The target is a DUF6527 family protein from Pseudomonadota.

Target sequence: MLPPRRITIVEADTPPLRLPWRNLVLAREGNEDWAVAFRCPCGCGTRLELMVLQEVKPNWSISIEQGGRPTLSPSIWLKSGCKSHFWLRNGKVIWI

Starting antibody Fv, with each chain numbered sequentially: VH: QVQLVQSGAEVKKPGSSVKVSCKASGGSFNDHEISWVRQAPGQGLEYLGWILPLVGRAKYNEKFKGRVTITADKSTSTAYMELSSLRSEDTAVYYCAREEREDYQVYTLAYWGQGTMVTVSS VL: DVVMTQSPLSLPVTLGQPASISCRSSQSLQYSKTYAYLYWFQQRPGQSPRRLIYKASNRYSGVPDRFSGSGSGTDFTLKISRVEAEDVGVYYCMQDYERPLTFGQGTKLEIK

The two are predicted to dock like this:
Amino acid sequence: MLPPRRITIVEADTPPLRLPWRNLVLAREGNEDWAVAFRCPCGCGTRLELMVLQEVKPNWSISIEQGGRPTLSPSIWLKSGCKSHFWLRNGKVIWI
Amino acid sequence: QVQLVQSGAEVKKPGSSVKVSCKASGGSFNDHEISWVRQAPGQGLEYLGWILPLVGRAKYNEKFKGRVTITADKSTSTAYMELSSLRSEDTAVYYCAREEREDYQVYTLAYWGQGTMVTVSS
Amino acid sequence: DVVMTQSPLSLPVTLGQPASISCRSSQSLQYSKTYAYLYWFQQRPGQSPRRLIYKASNRYSGVPDRFSGSGSGTDFTLKISRVEAEDVGVYYCMQDYERPLTFGQGTKLEIK
Repeated sequence: MLPPRRITIVEADTPPLRLPWRNLVLAREGNEDWAVAFRCPCGCGTRLELMVLQEVKPNWSISIEQGGRPTLSPSIWLKSGCKSHFWLRNGKVIWI
Repeated sequence: QVQLVQSGAEVKKPGSSVKVSCKASGGSFNDHEISWVRQAPGQGLEYLGWILPLVGRAKYNEKFKGRVTITADKSTSTAYMELSSLRSEDTAVYYCAREEREDYQVYTLAYWGQGTMVTVSS
Repeated sequence: DVVMTQSPLSLPVTLGQPASISCRSSQSLQYSKTYAYLYWFQQRPGQSPRRLIYKASNRYSGVPDRFSGSGSGTDFTLKISRVEAEDVGVYYCMQDYERPLTFGQGTKLEIK
């Protein structure tokens, strides 16, 4: 029903404070992917920022599929607030 | 559980430099921003700059351009702030502060050191 | 730089009575309909600042529920529903909308 989410890459070591409504922003500096930021897909408006730099723990792996559609691994699980728990795969939110 | 312990008070002459340390414990050091904030006697809070220890890159308030150097030593979990060309108006308590990261969210200046008094007098 | 302006700068309050502190920014701090990049800190006499409110209206764990934050855009308020003796100190608002981080001048809360 809703279109897949897409990812925009910015040349930075941190994602911007202002985020698009549905899409993700990846901060990339040179050859290094630092972090991905996006609004919680539940609609609560919470900014989520995930470290994707492999030297950091915990981290997430990101891949960009055809059409700029992101996949994040592992799942995202908020322990407070809206407590959303989901996968992001090929730009689609899969609720757990 | 996160604690920031700073070095002791300093008395300095104008024109000299001071280097304040901030040792972190009780959490991950490399992937959390450490910021520096000062407070002149009876005055408010003033931001100096920050560092992300993992990268080693610091950013500064333009007001202090050229006088402030912020560094980090990952092996000792210690951040440093050096202020050069000291003036009497630099007399202040200098704080380090650390962000918190929880539930994929960033909380700015979530933990504070005890402060370090730097007195600049002739 | 974003300018943060607090009022009042001095706030004498009778124990058990409410207190209200205003903070205004020179530009909108709004992140979303729900959240703004506005923080409140408390500095008790002789102590370091400590975190109180994040994103305009959210209490950190361990902060008493007599503290509440509200507001949006450029206008924000910190309220204490019933002032206690331990609430004496200076309260600062801060923006993290852009760097450098900037603070209000502080509001000194005293028991009269």

Every structure and every effect on binding described here is a computational prediction, not a measurement.

The first mutant changes heavy-chain Asp103 to Thr, in CDR-H3, and the prediction is that this probably impairs binding. The mutation trades a negative charge for a neutral, branched side chain. Neither the starting design nor the mutant can be placed reliably on the target, so no contact explains the difference. The starting design remains the best design so far.

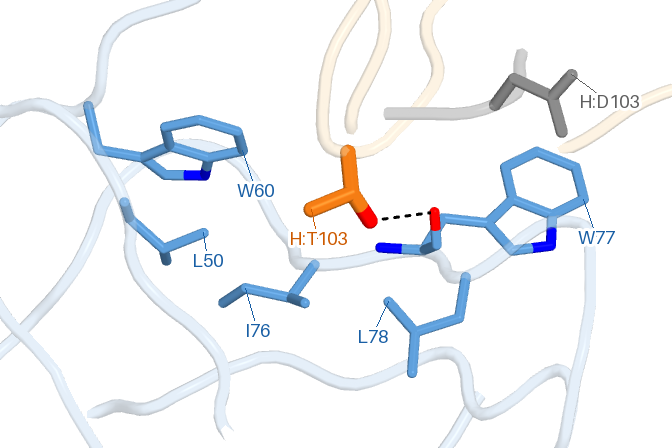
Heavy-chain Asp103 to Thr, with the old binder laid onto the new pose, the old side chain in gray, the new one in orange, and target Leu50, Trp60, Ile76, Trp77 and Leu78 in blue. Only one of the repeated predictions is pictured each time, with dashes for its possible hydrogen bonds; a bond that most other predictions lack is treated as absent in the text.

Once heavy-chain Asp31 to Glu and Glu33 to Arg are both in the sequence, affinity is predicted to be far higher. With these CDR-H1 mutations the antibody takes up a defined position, where Glu31 rests against target Val56 and Arg33 just grazes target Thr14 and Glu49. Reversing the charge at position 33 may remove a repulsion from that target glutamate, although this mutant alone cannot divide the credit. Both mutations are carried forward.

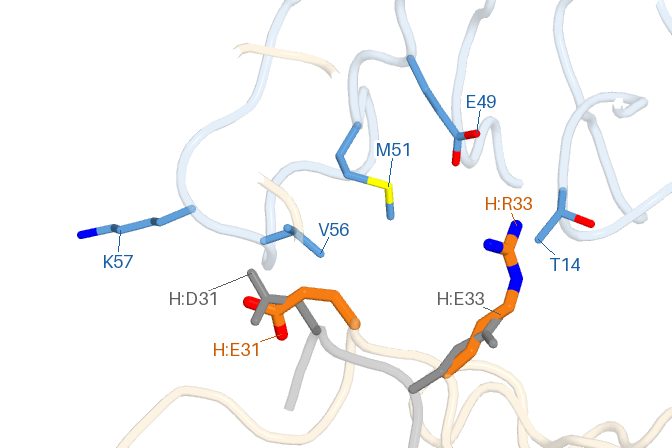
Heavy-chain Asp31 to Glu and Glu33 to Arg, with target Thr14, Glu49, Met51, Val56 and Lys57.

Judged against the best design so far, returning heavy-chain Glu31 to Asp confers essentially no change in computed binding. Either acid lies against target Val56. Elsewhere, light-chain Tyr37 picks up target Leu17 while light-chain Tyr31 lets go of target Arg39. This mutant differs from the start only by heavy-chain Arg33, so that mutation appears sufficient for the large gain just seen. Glu31 stays in the design.

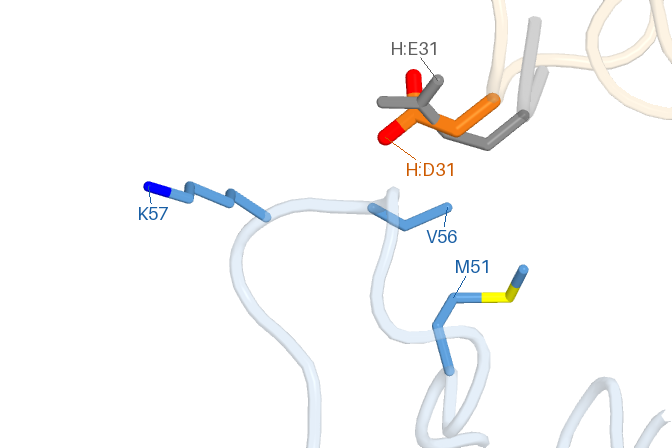
Heavy-chain Glu31 to Asp, with target Met51, Val56 and Lys57.

With heavy-chain Asp103 to Gln, the modelled hold on the target is far looser. In the best design so far, Asp103 sits against target Leu78 and Lys79 and hydrogen bonds to the backbone of target Lys79 and Ser80, as well as to the Ser80 side chain. With Gln, the antibody has no dependable placement. A short carboxylate is well suited to accepting hydrogen bonds from a loop, and a longer, neutral amide presumably cannot reproduce the arrangement. Asp103 is kept.

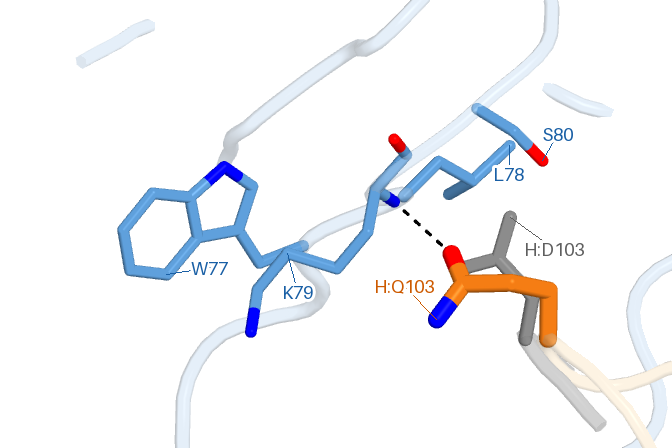
Heavy-chain Asp103 to Gln, beside target Trp77, Leu78, Lys79 and Ser80.

For heavy-chain Arg57 to Lys together with light-chain Lys33 to Ser, predicted binding is steady. In CDR-H2, Lys57 forms a salt bridge with target Glu29 just as Arg57 does, which suggests that either positive side chain will serve. Light-chain position 33, in CDR-L1, makes no lasting contact with the target as Lys or as Ser. Neither mutation is taken forward.

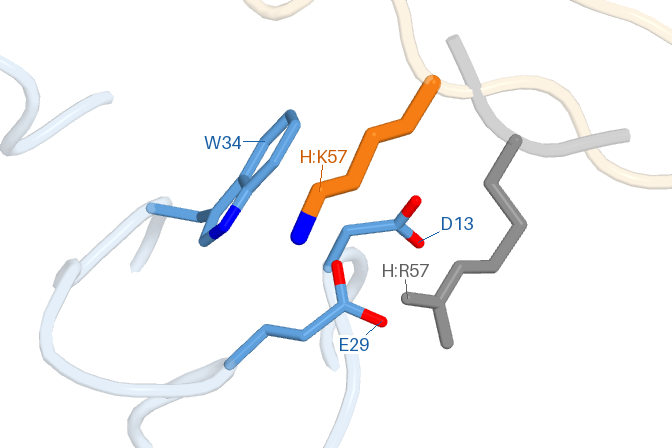
Heavy-chain Arg57 to Lys, with target Asp13, Glu29 and Trp34.

The next mutant carries heavy-chain Arg101 to Trp, and its computed affinity is greatly decreased relative to the best design so far. Arg101, in CDR-H3, forms a salt bridge with Glu49 on a target strand. With Trp, the complex no longer has a well-defined arrangement. The indole ring offers no charge to pair with the acid, and its rigid bulk may also be hard to accommodate. Arg101 is retained.

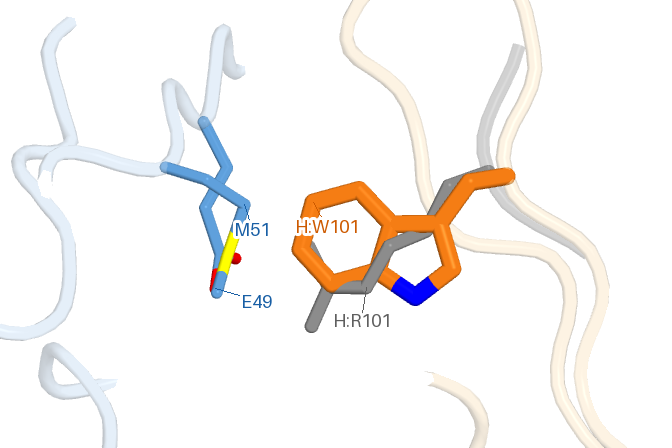
Heavy-chain Arg101 to Trp, with target Glu49 and Met51.

Heavy-chain Tyr104 to Val is predicted to impair binding severely. This CDR-H3 tyrosine nestles among target Leu48, Leu50, Trp60, Ile76, Trp77 and Leu78. It also hydrogen bonds to the backbone of target Trp77, while its own backbone pairs with that of target Glu49. The Val mutant cannot be positioned with any certainty. Valine is hydrophobic but probably too small to cover so broad a patch, and it has no hydroxyl to offer. Tyr104 stays.

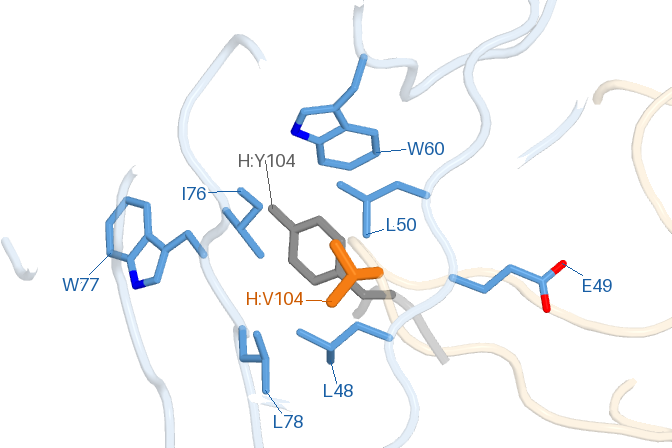
Heavy-chain Tyr104 to Val, among target Leu48, Glu49, Leu50, Trp60, Ile76, Trp77 and Leu78.

Once heavy-chain Leu54 to Ala is in the sequence, affinity is expected to be higher. Leu54, in CDR-H2, leans on target Trp34 and Leu53, whereas Ala54 meets target Glu55. Heavy-chain Glu31 now reaches target Lys57 and heavy-chain Arg57 reaches target Trp34, though light-chain Ser32 loses touch with target Gly45. The smaller side chain may let the heavy-chain loops seat more comfortably, so a hydrophobic contact is not always worth preserving. Ala54 joins the best design so far.

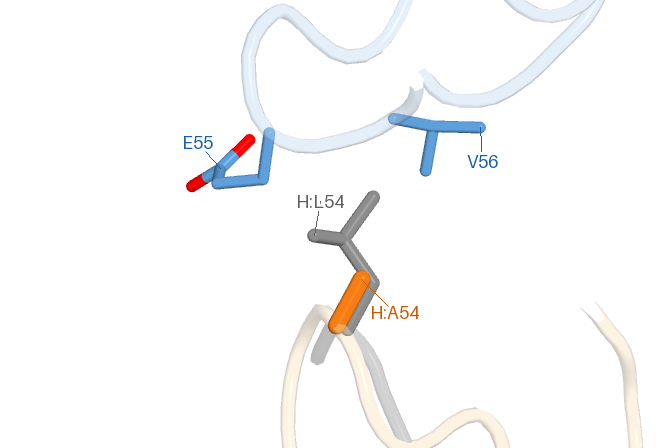
Heavy-chain Leu54 to Ala, with the old binder laid onto the new pose, beside target Glu55 and Val56.

Judged against that design, light-chain Tyr97 to Leu confers improved predicted binding. In CDR-L3, Tyr97 lies along target Arg18 and hydrogen bonds to it. Leu gives up the hydrogen bond but contacts both Leu17 and Arg18 of the target. That arginine also gains a hydrogen bond from the backbone of light-chain Ser28 and a contact with light-chain Tyr31. A plausible reading is that a wholly nonpolar side chain suits the surface around target Leu17. Leu97 is carried forward.

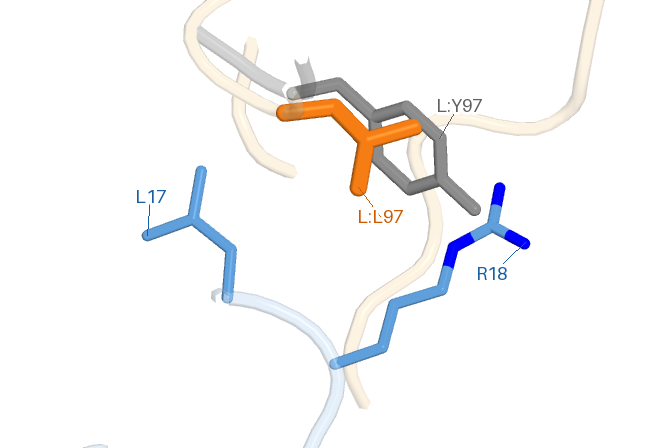
Light-chain Tyr97 to Leu, with target Leu17 and Arg18.

Heavy-chain Glu31 to Asp now comes up in the updated design, and this mutant's modelled hold on the target is firmer. Both acids touch target Val56 and Lys57, but the shorter Asp also hydrogen bonds to the backbone of that lysine. Light-chain Tyr31 adds a hydrogen bond to the backbone of target Arg47. The same mutation made little difference earlier, before position 31 was in contact with target Lys57, so its value seems to depend on how the loops are seated. Asp31 is adopted.

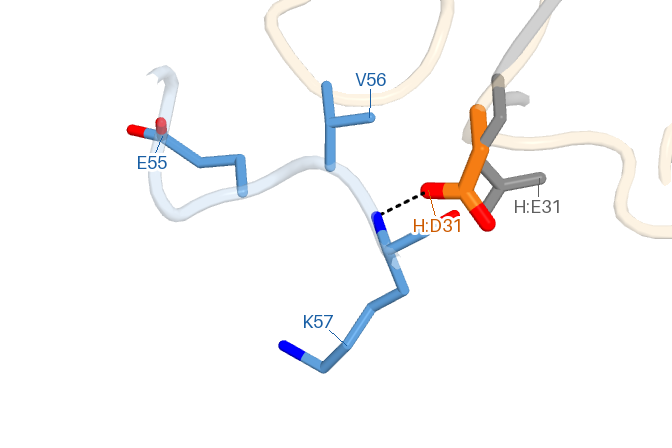
Heavy-chain Glu31 to Asp, with target Glu55, Val56 and Lys57.

For light-chain Leu97 to Phe, computed binding stays about level. In the current design Leu97 touches only target Leu17, while Phe extends to target Arg18 too. Light-chain Arg99 gains a salt bridge with target Asp13 and a hydrogen bond to target Thr14, but light-chain Tyr37 loses its hydrogen bond to the backbone of target Leu17. The position appears to accept either an aliphatic or an aromatic nonpolar residue. Leu97 remains.

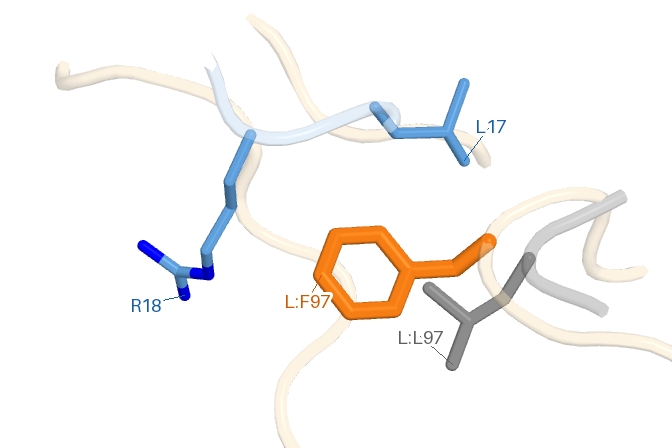
Light-chain Leu97 to Phe, with target Leu17 and Arg18.

A mutant combining heavy-chain Leu52 to Ile with light-chain Asp96 to Met has decreased predicted affinity relative to the best design so far. Leu52, in CDR-H2, presses on target Trp34, whereas Ile only brushes target Trp34, Met51 and Val56. In CDR-L3, Met96 settles against target Leu17, which Asp96 scarcely reaches. Heavy-chain Ala54 and Val55 both come away from target Glu55, and Ala54 from target Val56 as well. Meanwhile heavy-chain Arg57 gains a salt bridge with target Glu55, and heavy-chain Lys59 meets target Trp34. Disturbed CDR-H2 packing may outweigh the additions, but this pair cannot show which mutation is responsible. Neither is kept.

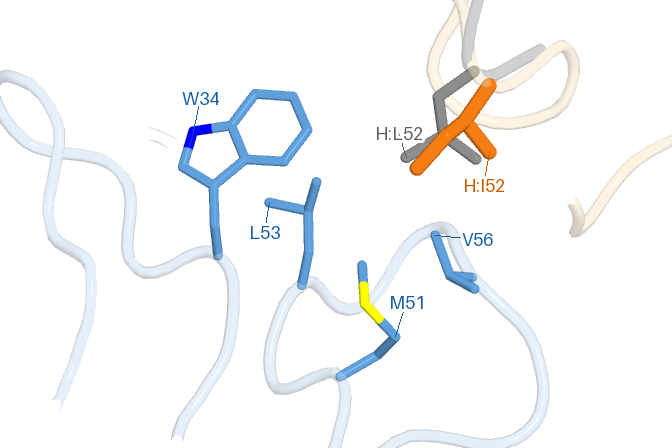
Heavy-chain Leu52 to Ile, with target Trp34, Met51, Leu53 and Val56.

Light-chain Tyr31 to Glu is predicted to make no real difference to binding. This CDR-L1 tyrosine contacts target Leu17 and Arg47 and hydrogen bonds to the backbone of the latter. Glu instead contacts target Leu17 and Arg18 and forms a salt bridge with target Arg39, while light-chain Tyr37 loses its hydrogen bond to the target Leu17 backbone. On this arginine-rich surface, the new charge pair seems roughly to repay what is lost. Tyr31 stays.

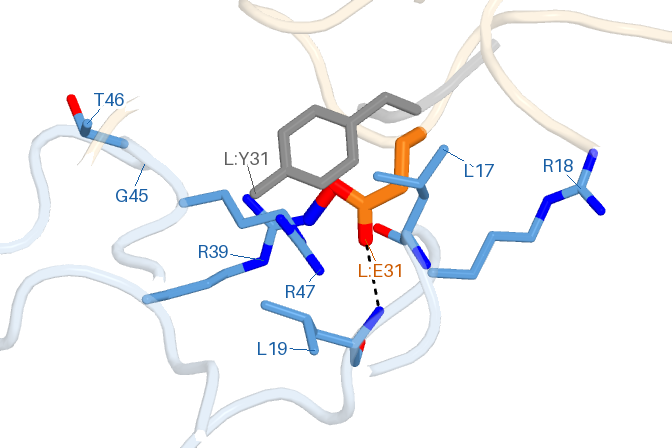
Light-chain Tyr31 to Glu, with target residues including Leu17, Arg18, Arg39 and Arg47.

Once heavy-chain Lys59 to His and Tyr104 to Asn are in the sequence, affinity is expected to be far lower. Lys59, in CDR-H2, forms salt bridges with target Asp13 and Glu29, while His merely skims Asp13. Asn104 keeps the backbone pairing with target Glu49 and still touches target Leu50, Trp60 and Leu78, but it loses target Leu48, Ile76 and Trp77. A few contacts also shift elsewhere on both chains. The lost charge pairs and the poorly covered hydrophobic patch could each contribute, and the latter would agree with the Val104 result. Both mutations are set aside.

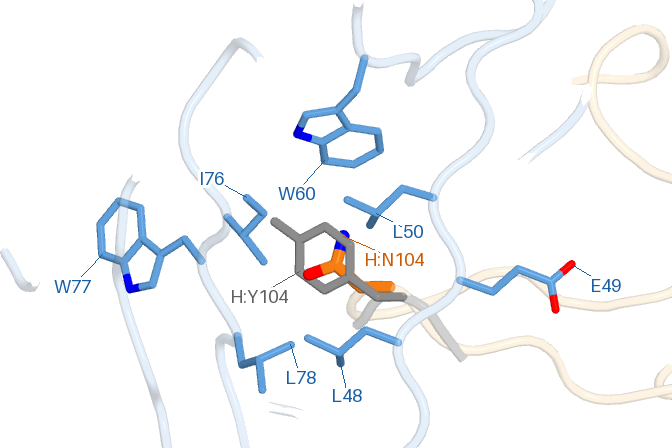
Heavy-chain Tyr104 to Asn, among target Leu48, Glu49, Leu50, Trp60, Ile76, Trp77 and Leu78.

Judged against the best design so far, heavy-chain Arg101 to His confers diminished computed binding. Here Arg101 pairs with target Glu49 and also lies against target Met51. His makes no persistent contact, and the hydrogen bond from light-chain Tyr37 to the target Leu17 backbone disappears. Histidine is shorter and mostly uncharged at neutral pH, which would explain why it cannot stand in. Arg101 is kept.

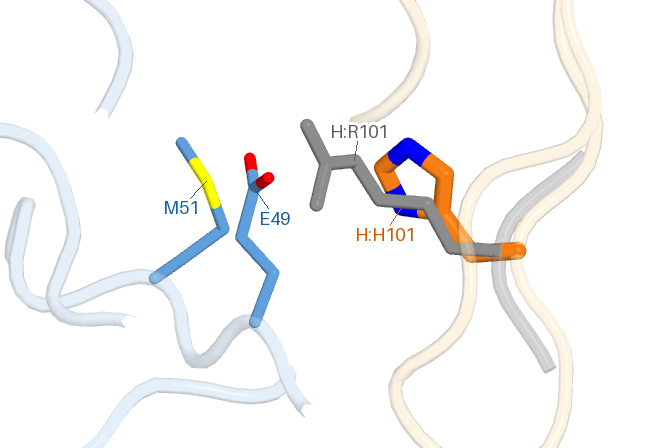
Heavy-chain Arg101 to His, with target Glu49 and Met51.

With heavy-chain Arg101 to Ala, the predicted hold on the target is looser. Ala reaches neither target Glu49 nor Met51, and the other contacts are unchanged. Since a small residue also does worse, the arginine's own interactions evidently matter. The steeper fall with Trp, though in an earlier design, may reflect an added cost of bulk. Arg101 again stays.

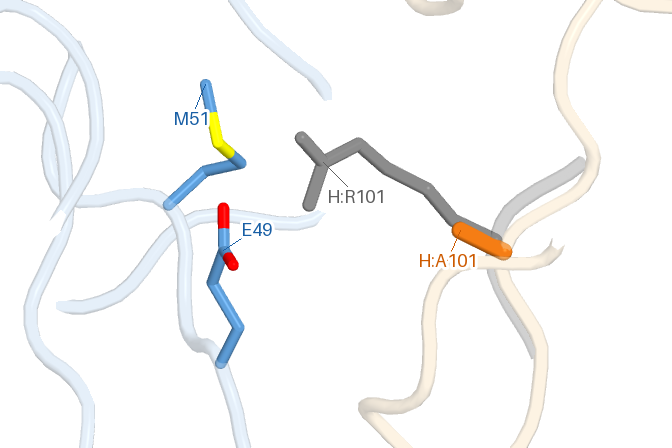
Heavy-chain Arg101 to Ala, with target Glu49 and Met51.

With heavy-chain Leu52 to Ile on its own, modelled affinity is decreased relative to the best design so far. Ile loses the contact with target Trp34 and only grazes target Met51 and Val56. Heavy-chain Trp50 parts from target Asp13, heavy-chain Val55 parts from target Glu55, and light-chain Tyr37 loses its hydrogen bond to the target Leu17 backbone. A new salt bridge between heavy-chain Arg33 and target Glu49 does not compensate. Ile is thus unfavorable even without light-chain Met96, perhaps because branching next to the backbone gives the wrong shape for meeting target Trp34. Leu52 is retained.

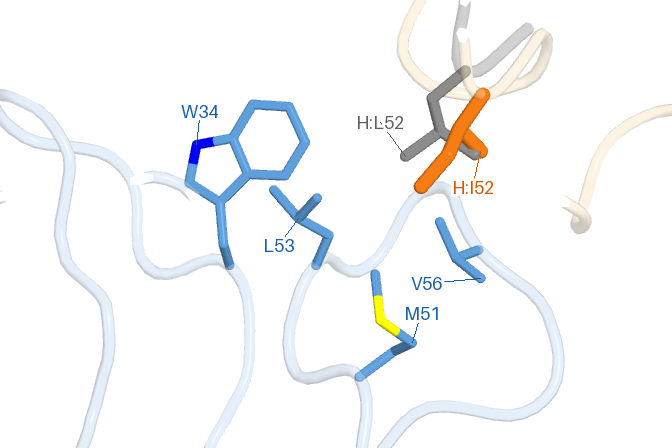
Heavy-chain Leu52 to Ile, beside target Trp34, Met51, Leu53 and Val56.

The best design overall carries heavy-chain Glu33 to Arg, heavy-chain Leu54 to Ala and light-chain Tyr97 to Leu, with heavy-chain position 31 back at its original Asp. It is predicted to bind far better than the starting design, and its interface is modelled with confidence.

Final sequence: VH: QVQLVQSGAEVKKPGSSVKVSCKASGGSFNDHRISWVRQAPGQGLEYLGWILPAVGRAKYNEKFKGRVTITADKSTSTAYMELSSLRSEDTAVYYCAREEREDYQVYTLAYWGQGTMVTVSS VL: DVVMTQSPLSLPVTLGQPASISCRSSQSLQYSKTYAYLYWFQQRPGQSPRRLIYKASNRYSGVPDRFSGSGSGTDFTLKISRVEAEDVGVYYCMQDLERPLTFGQGTKLEIK

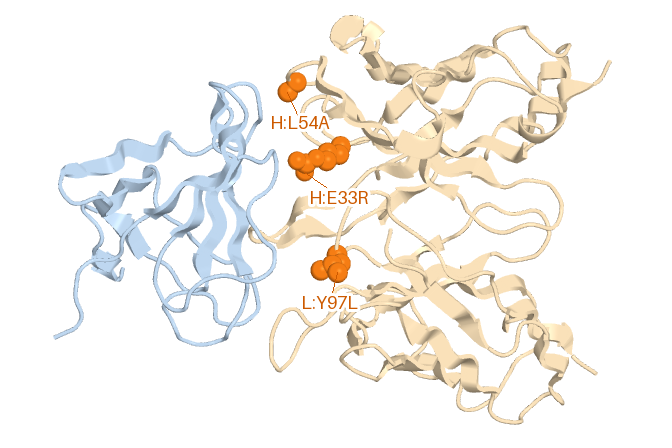
The whole final complex, with the target in pale blue, the binder in pale orange and the side chains that differ from the start as orange spheres.

For this target, the predictions favor an interface anchored by CDR-H3. Heavy-chain Tyr104 supplies a large aromatic ring for the hydrophobic patch around target Leu50, Trp60 and Ile76. Heavy-chain Asp103 supplies a short acid for the target loop at Lys79 and Ser80, and heavy-chain Arg101 a long, positive side chain for target Glu49.

Around that anchor, they favor Arg over Glu at heavy-chain position 33, possibly for its charge, since it makes no firm contact in the final complex. Also on the heavy chain, they favor Asp31 for the backbone of target Lys57, Leu52 against target Trp34 and a small Ala at 54. Basic residues at heavy-chain 57 and 59 complement target Glu32, Asp13 and Glu29, although the value of those charges is not isolated. On the light chain, position 97 does best with a nonpolar Leu or Phe against target Leu17, while position 31 tolerates Tyr or Glu.

The changes the predictions most clearly discourage are all on the heavy chain: shrinking Tyr104, replacing Asp103 with a neutral polar residue, giving up the charge and reach of Arg101, and putting a beta-branched Ile in place of Leu52.